# A nanobody on the helical surface of AdhR

The nanobody covered a largely helical surface of the HTH-type transcriptional regulator AdhR, where aromatic and aliphatic side chains lay beside acidic and basic ones. The structures and binding effects described here were all computed, not measured.

Target sequence: MTTLSPAAAADRTGVSIDTLRYYEREGLIGPIRRSPGGRREYTEDDIFWIGLVTCFREAGLGIADLREFVAILRAEHSARDRVAFLRERRAALEHRVAALHRAMEVLDDKISYYGAGS

Starting nanobody: AVQLQASGGGFVQPGGSLRLSCAASGFTSGFSAMGWFRQAPGKEREFVSSIYVFMDMTNYADSVKGRFTISRDNSKNTVYLQMNSLRAEDTATYYCAKMEYINPGTYREYWGQGTQVTVSS

In silico complex, binder last:
Amino acid sequence: MTTLSPAAAADRTGVSIDTLRYYEREGLIGPIRRSPGGRREYTEDDIFWIGLVTCFREAGLGIADLREFVAILRAEHSARDRVAFLRERRAALEHRVAALHRAMEVLDDKISYYGAGS
Amino acid sequence: AVQLQASGGGFVQPGGSLRLSCAASGFTSGFSAMGWFRQAPGKEREFVSSIYVFMDMTNYADSVKGRFTISRDNSKNTVYLQMNSLRAEDTATYYCAKMEYINPGTYREYWGQGTQVTVSS
């Protein structure tokens, strides 16, 4: 069994200690266990969920969407409601991927045009 | 049940390389971390490296940083440990492990059989 200090958890996840506290405050992770001395102790489970939340934020999900996602994982919705929400979020992500793909195609076209010498 | 199969161990001279594989079979989840632990005779089992399967979050023990690289192939439910610049101190039985995260605060862990790595001239 291994727990991580706030500094180690921040290093592992690539986010700041302030971000870890923000995630806990907003209900996106935790509650985080405390040592007898009061210091936060992050488990590998916590690290996984921090990584997932960060991944979704980088993909463009806002805090409200993330709260709803976490609520689903904590069984705060019916099974039917959960699947419908997840499918909607997946479709939104597919749309973003397609948009990024189109942007990369434009960049490739311009790289080719200007790389041809003038 | 999840089953883990580790392979790729063997004998190698100091400075050599080996690549370990750990394939997960049975019912598996991408909501997981997989990794490697090792145990030398007379010593406690120690952490080597881990990776979260659906994202690129890796971890390494200080003793292997810069020499070992963990990677994943999600299409095969397999993780790899590329071990370079091997030293006699790396001699151990290497165990693959998987931690499946079900929901916040709920997880299951699985262990594979060990594969022997021997670094000797």

Numbering is sequential along each chain and follows no antibody scheme. At the start, all three binding loops (CDR1, CDR2 and CDR3) met at the target's Phe48. CDR2 also reached the target's Arg12 and Glu44, while CDR3 extended to its Asp45, Trp49 and Leu73. Each variant was made from the best design so far and compared with it.

## The patch around the target's Phe48 and Trp49

Mutating Phe31 to Gly and Ser32 to Thr in CDR1 left predicted binding about unchanged. Phe31 had rested against the target's Phe48, Trp49 and Leu52, whereas glycine only grazed Phe48, as did either residue at position 32. The contacts did not explain why losing the ring cost so little. The starting design was kept.

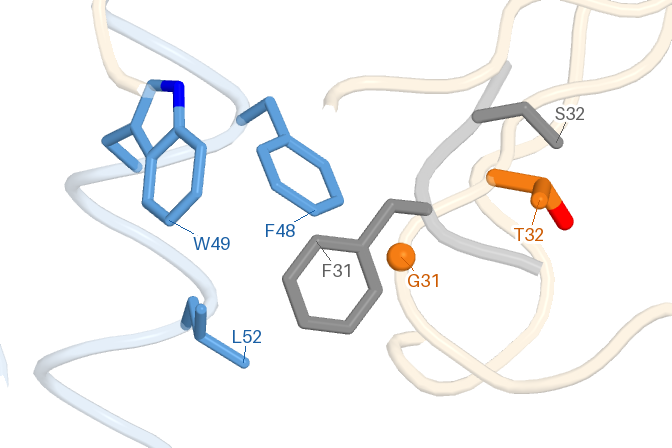
Phe31 to Gly and Ser32 to Thr beside the target's Phe48, Trp49 and Leu52, with old side chains gray, new ones orange and target residues blue. In every panel, a dashed line is a polar contact in that particular model; a bond that most other predictions lack is treated as absent in the text.

Pro104 to Phe, in CDR3, ranked lower. Proline had sat against the target's Trp49 and Leu73, but the variant could not be placed reliably. Proline restricts the backbone, so replacing it may have disturbed the loop's shape.

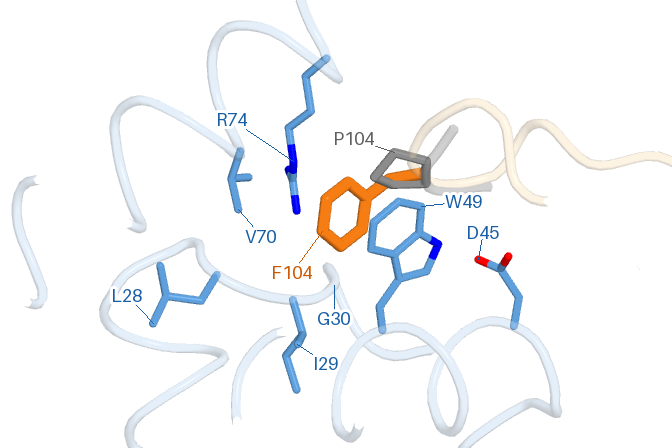
Pro104 to Phe, with target residues including Ile29, Trp49 and Val70.

Tyr101 to Phe, also in CDR3, improved predicted binding and was carried forward. Tyrosine had leaned on the target's Phe48, while phenylalanine reached Glu44, Asp45 and Trp49 as well. A hydroxyl is costly to bury without a partner, and removing it probably let the ring settle closer to the helix.

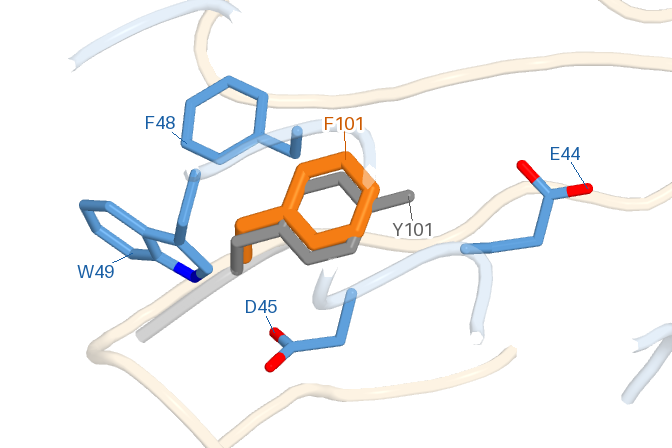
Tyr101 to Phe beside the target's Glu44, Asp45, Phe48 and Trp49.

With Phe101 to Trp, the design ranked lower. Tryptophan hydrogen-bonded to the target's Asp45 and still touched Phe48, but lost Glu44 and Trp49. The nanobody shifted, bringing its framework Phe47 against the target's Arg12. Its Tyr52 gave up hydrogen bonding to the target's Glu44 and packing against Ile47, instead bonding to the Ile47 backbone and touching Gly51. The larger ring apparently fitted only by displacing its neighbours.

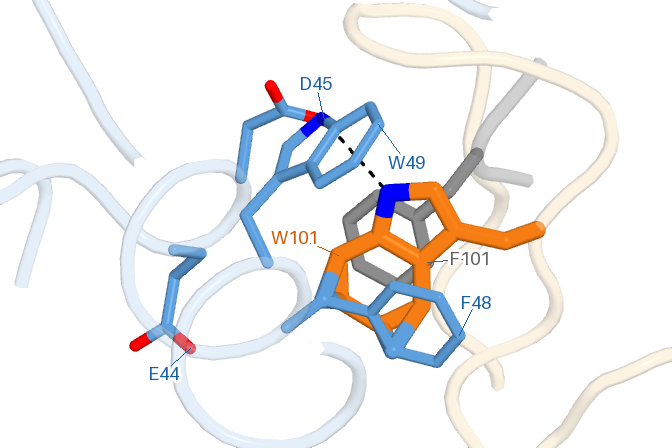
Phe101 to Trp beside the target's Glu44, Asp45, Phe48 and Trp49.

Phe101 to Met together with Asn103 to Glu greatly reduced predicted binding. Phe101 had lain along the target's helix and Asn103 against its Leu73, but no dependable binding arrangement emerged for the variant. Either the loss of a flat ring or the added negative charge could have been responsible.

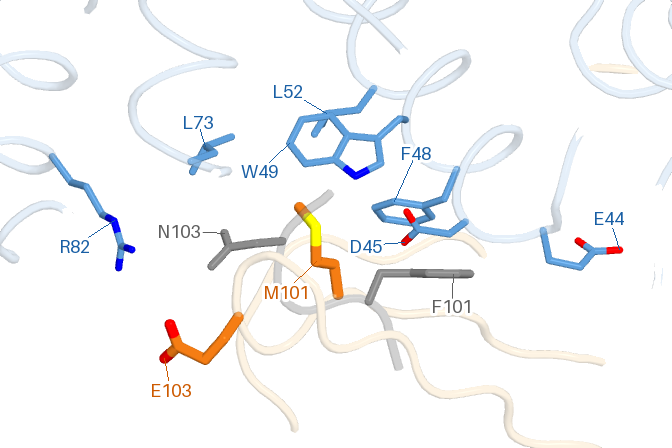
Phe101 to Met and Asn103 to Glu, with target residues including Asp45, Phe48, Trp49 and Leu73.

## The CDR3 tip beside the target's Trp49

Pro104 to Tyr made the nanobody less likely to bind, by the model. Tyrosine kept the target's Trp49, exchanged Leu73 for Ile29 and Arg74, and hydrogen-bonded to the Gly30 backbone. Elsewhere, the nanobody's Met55 gained the target's Leu52, while its Tyr52 lost a hydrogen bond to the target's Glu44 backbone. The new contacts seemingly could not make up for proline's hold on the loop.

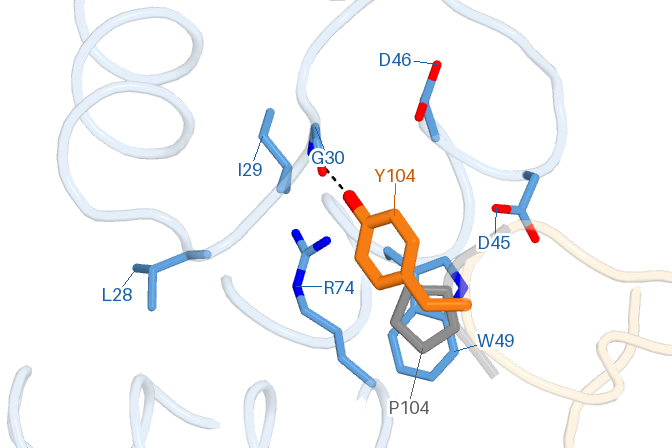
Pro104 to Tyr, with target residues including Ile29, Gly30, Trp49 and Arg74.

Pro104 to Trp ranked far lower. The complex was too uncertain to show what replaced proline's contacts with the target's Trp49 and Leu73. A bulky indole may have added crowding to the loss of backbone restraint.

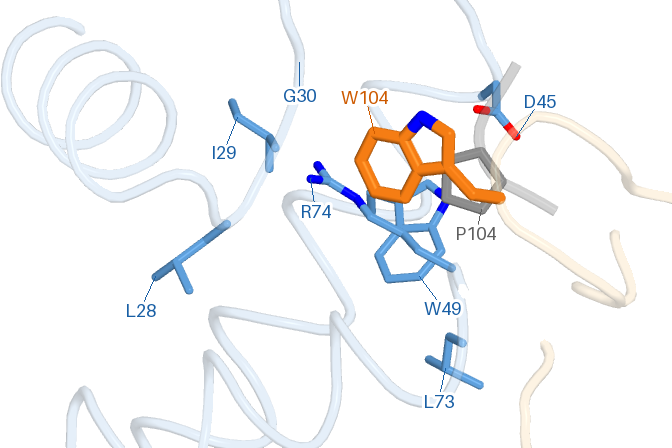
Pro104 to Trp, with target residues including Ile29, Trp49 and Leu73.

After Ile102 to Leu, predicted binding stayed about the same, and isoleucine was retained. Both isomers only brushed the target's Trp49, so rearranging the side chain's branches presumably changed little at the interface.

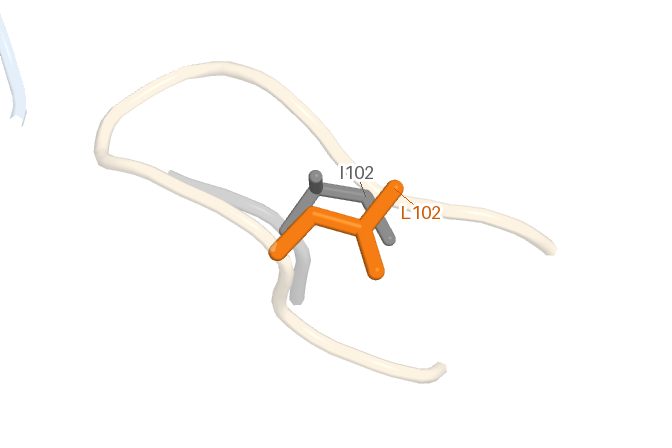
Ile102 to Leu, with no target residue near enough to be drawn.

## The target's Glu44 and Asp45

Ser50 to Gln, in CDR2, ranked about level with the best design so far and was not adopted. Serine had made only marginal contact with the target's Arg12, while the longer glutamine hydrogen-bonded to Glu44. Such a bond may gain little when it merely replaces bonds to water.

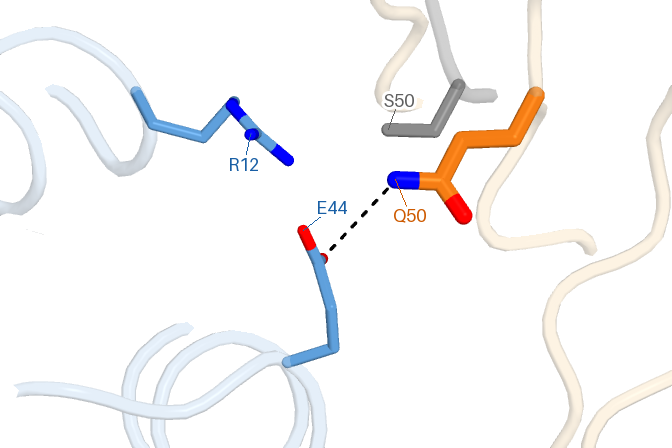
Ser50 to Gln beside the target's Arg12 and Glu44.

Combining Tyr52 to Val with Pro104 to Asn sharply reduced predicted binding. Tyr52 had hydrogen-bonded to the target's Arg12 and Glu44 and lain against Ile47 and Phe48, while Pro104 had met Trp49 and Leu73. The variant had no trustworthy placement. Earlier results made the loss of proline a suspect, but the two effects could not be separated.

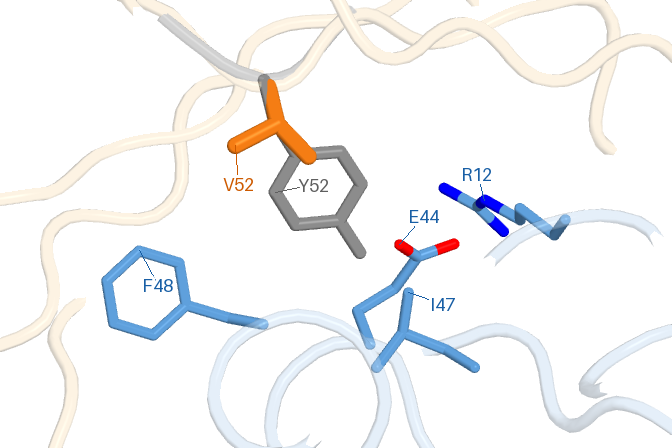
Tyr52 to Val, overlaid on the earlier design's pose, with the target's Arg12, Glu44, Ile47 and Phe48.

Gly105 to Met, in CDR3, ranked far below the best design so far. Glycine's backbone had hydrogen-bonded to the target's Asp45, and the model found no convincing fit for methionine. That close approach may have required a residue with no side chain, or a turn that glycine adopts easily.

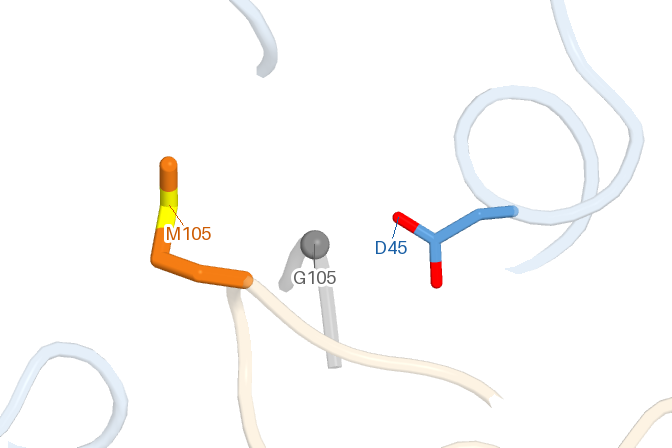
Gly105 to Met, overlaid on the earlier design's pose, with the target's Asp45.

## Toward the target's Phe69, Leu73 and Arg74

Asn103 to Tyr ranked higher and joined Phe101 in the best design so far. Asparagine had touched the target's Leu73, and tyrosine covered both Leu73 and Arg74. Its broad ring probably suited leucine and the long arginine side chain. The neighbouring Pro104 traded the target's Leu73 for Ile29 and Val70, while the nanobody's Phe54 lost contact with the target's Leu52.

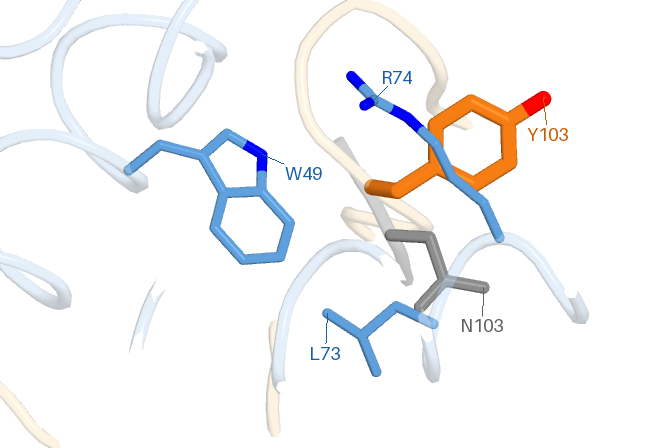
Asn103 to Tyr beside the target's Trp49, Leu73 and Arg74.

Phe31 to Tyr, in CDR1, reduced predicted binding. Phenylalanine by then touched the target's Phe48, Trp49, Leu52 and Phe69, of which tyrosine kept only Phe48. Glycine had been tolerated here in an earlier double mutation, so lost packing alone was an incomplete explanation. The hydroxyl may have been poorly accommodated in this nonpolar patch.

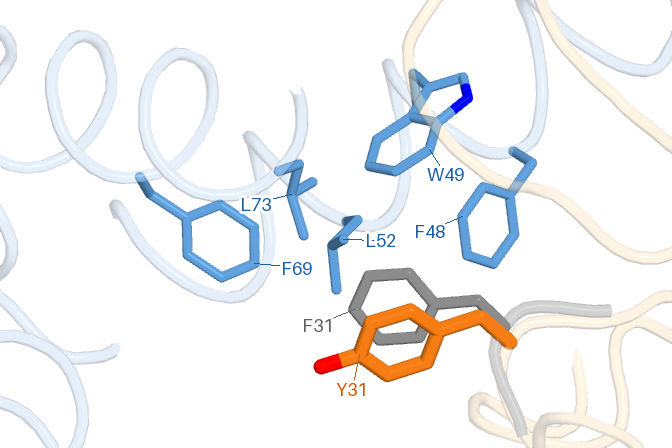
Phe31 to Tyr beside the target's Phe48, Trp49, Leu52, Phe69 and Leu73.

## CDR2 between the target's Arg12 and Gly51

Tyr52 to Ile together with Met55 to Asn improved predicted binding, and both were carried forward. Isoleucine kept the target's Ile47 and Phe48 and rested against Glu44, to which tyrosine had hydrogen-bonded. Met55 had covered the target's Phe48, Gly51 and Leu52, whereas asparagine only skimmed Gly51.

Nearby nanobody residues appeared to compensate: Ser50 now hydrogen-bonded to the target's Glu44, and Phe54 gained its Phe48 and Gly51. The smaller side chains may have let CDR2 repack, though neither mutation could be credited alone.

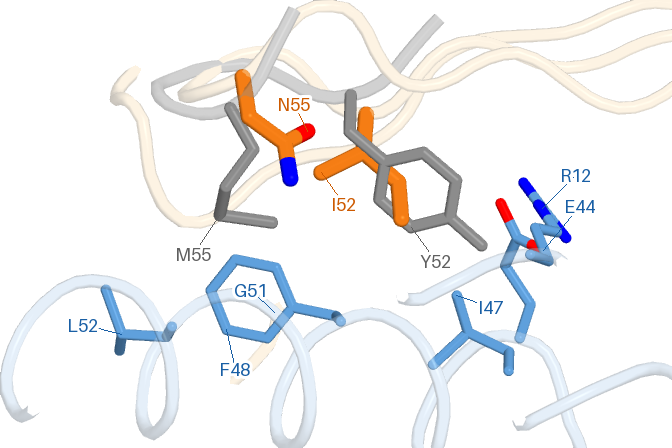
Tyr52 to Ile and Met55 to Asn, with target residues including Glu44, Ile47, Phe48 and Gly51.

Thr58 to Phe left the ranking essentially unchanged, so threonine stayed. A backbone hydrogen bond to the target's Arg12 gave way to a faint contact, suggesting that this bond contributed little.

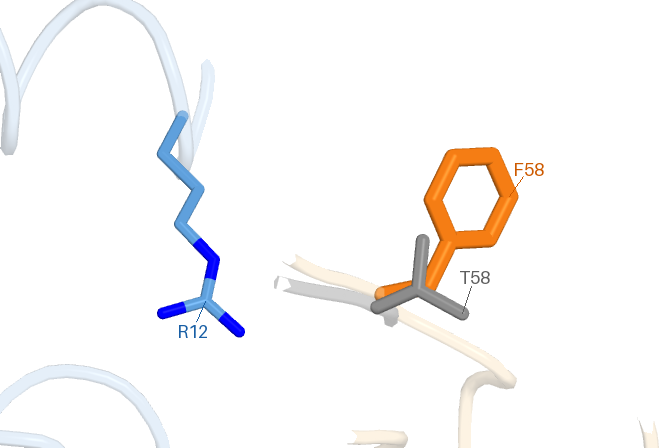
Thr58 to Phe beside the target's Arg12.

## CDR3 across the target's Asp45, Trp49 and Val70

Pro104 to Leu left the nanobody much less likely to bind, by the model. Proline had nestled among the target's Leu28, Ile29, Trp49 and Val70, whereas the variant's placement was uncertain. Nonpolar character alone apparently could not replace proline's shape.

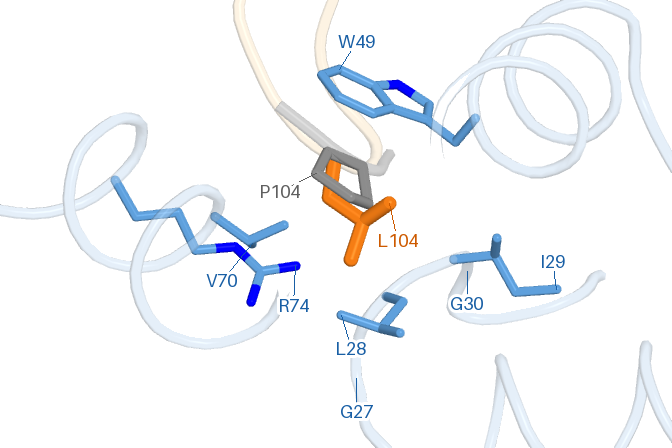
Pro104 to Leu, overlaid on the earlier design's pose, with target residues including Leu28, Ile29, Trp49 and Val70.

With Tyr107 to Lys, predicted binding was reduced. Both side chains lay against the target's Asp45, but the nanobody's Phe101 lost contact with the target's Glu44. A positive charge beside an aspartate was not enough, perhaps because the tyrosine ring had helped position Phe101.

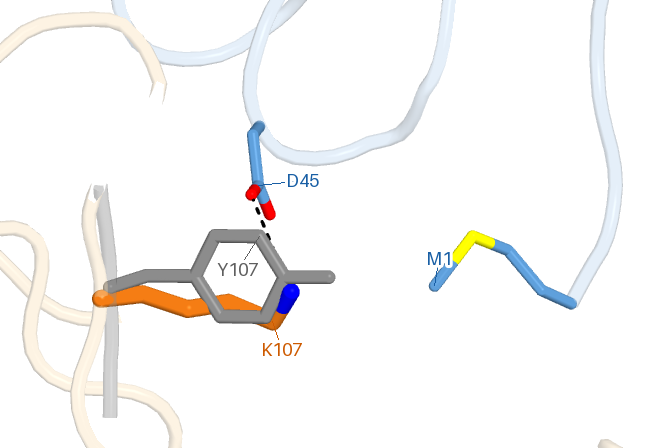
Tyr107 to Lys beside the target's Met1 and Asp45.

Pro104 to Ala ranked far lower. No reliable complex showed how alanine met the nonpolar patch that proline had occupied. Because a small replacement also fared poorly, crowding alone could not explain this position, and proline's backbone restraint remained the likelier reason.

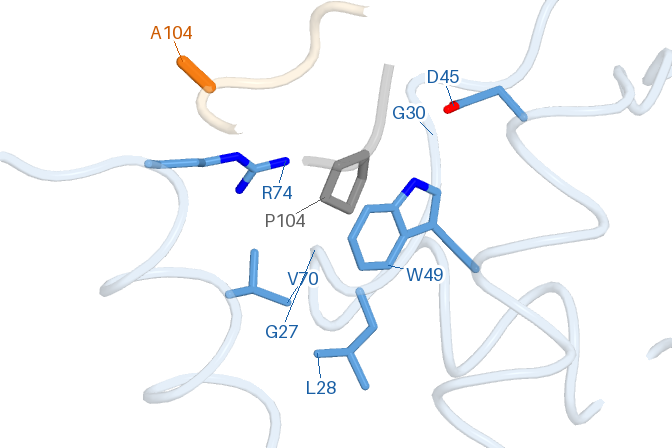
Pro104 to Ala, overlaid on the earlier design's pose, with target residues including Leu28, Trp49 and Val70.

Mutating Tyr103 to Gly greatly reduced predicted binding. The ring's contacts with the target's Leu73 and Arg74 gave way to a backbone hydrogen bond to Trp49. The nanobody shifted, and its Pro104 lost the target's Leu28 and Ile29. Glycine probably both removed useful packing and loosened the loop.

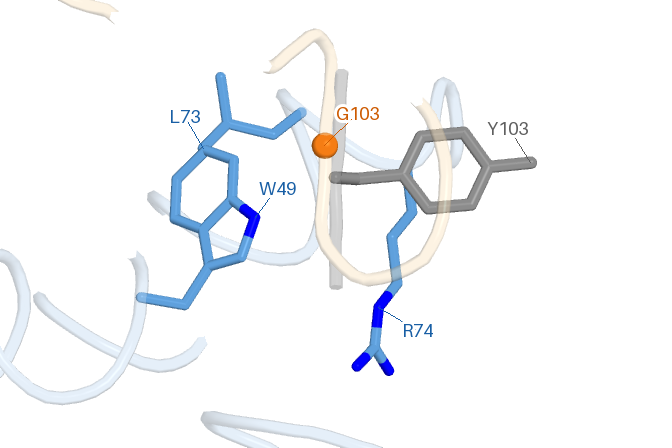
Tyr103 to Gly beside the target's Trp49, Leu73 and Arg74.

## The whole interface

The best design overall combined Tyr52 to Ile, Met55 to Asn, Tyr101 to Phe and Asn103 to Tyr. It ranked far higher than the starting nanobody, and its interface was predicted with confidence.

Final nanobody: AVQLQASGGGFVQPGGSLRLSCAASGFTSGFSAMGWFRQAPGKEREFVSSIIVFNDMTNYADSVKGRFTISRDNSKNTVYLQMNSLRAEDTATYYCAKMEFIYPGTYREYWGQGTQVTVSS

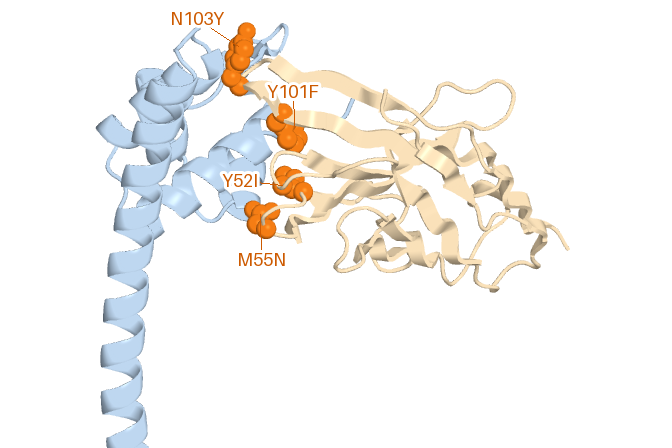
The final complex, with the target pale blue, the nanobody pale orange and side chains that differ from the start as orange spheres.

The predictions favored nonpolar packing around the target's Phe48 and Trp49, with a closely fitted CDR3. In that loop they preferred phenylalanine at 101, tyrosine at 103 against the target's Leu73 and Arg74, proline at 104, and glycine at 105 and tyrosine at 107 beside its Asp45. In CDR2 they favored Ile52 and Asn55 as a pair, with Phe54 covering the target's helix and Ser50 bonding to its Glu44.

The changes to avoid, by the model, were replacing Pro104 or Gly105, enlarging the ring at 101, adding a hydroxyl to the ring at 31 or 101, and removing the ring at 103 or 107. A new hydrogen bond or a complementary charge was not in itself enough to improve predicted binding.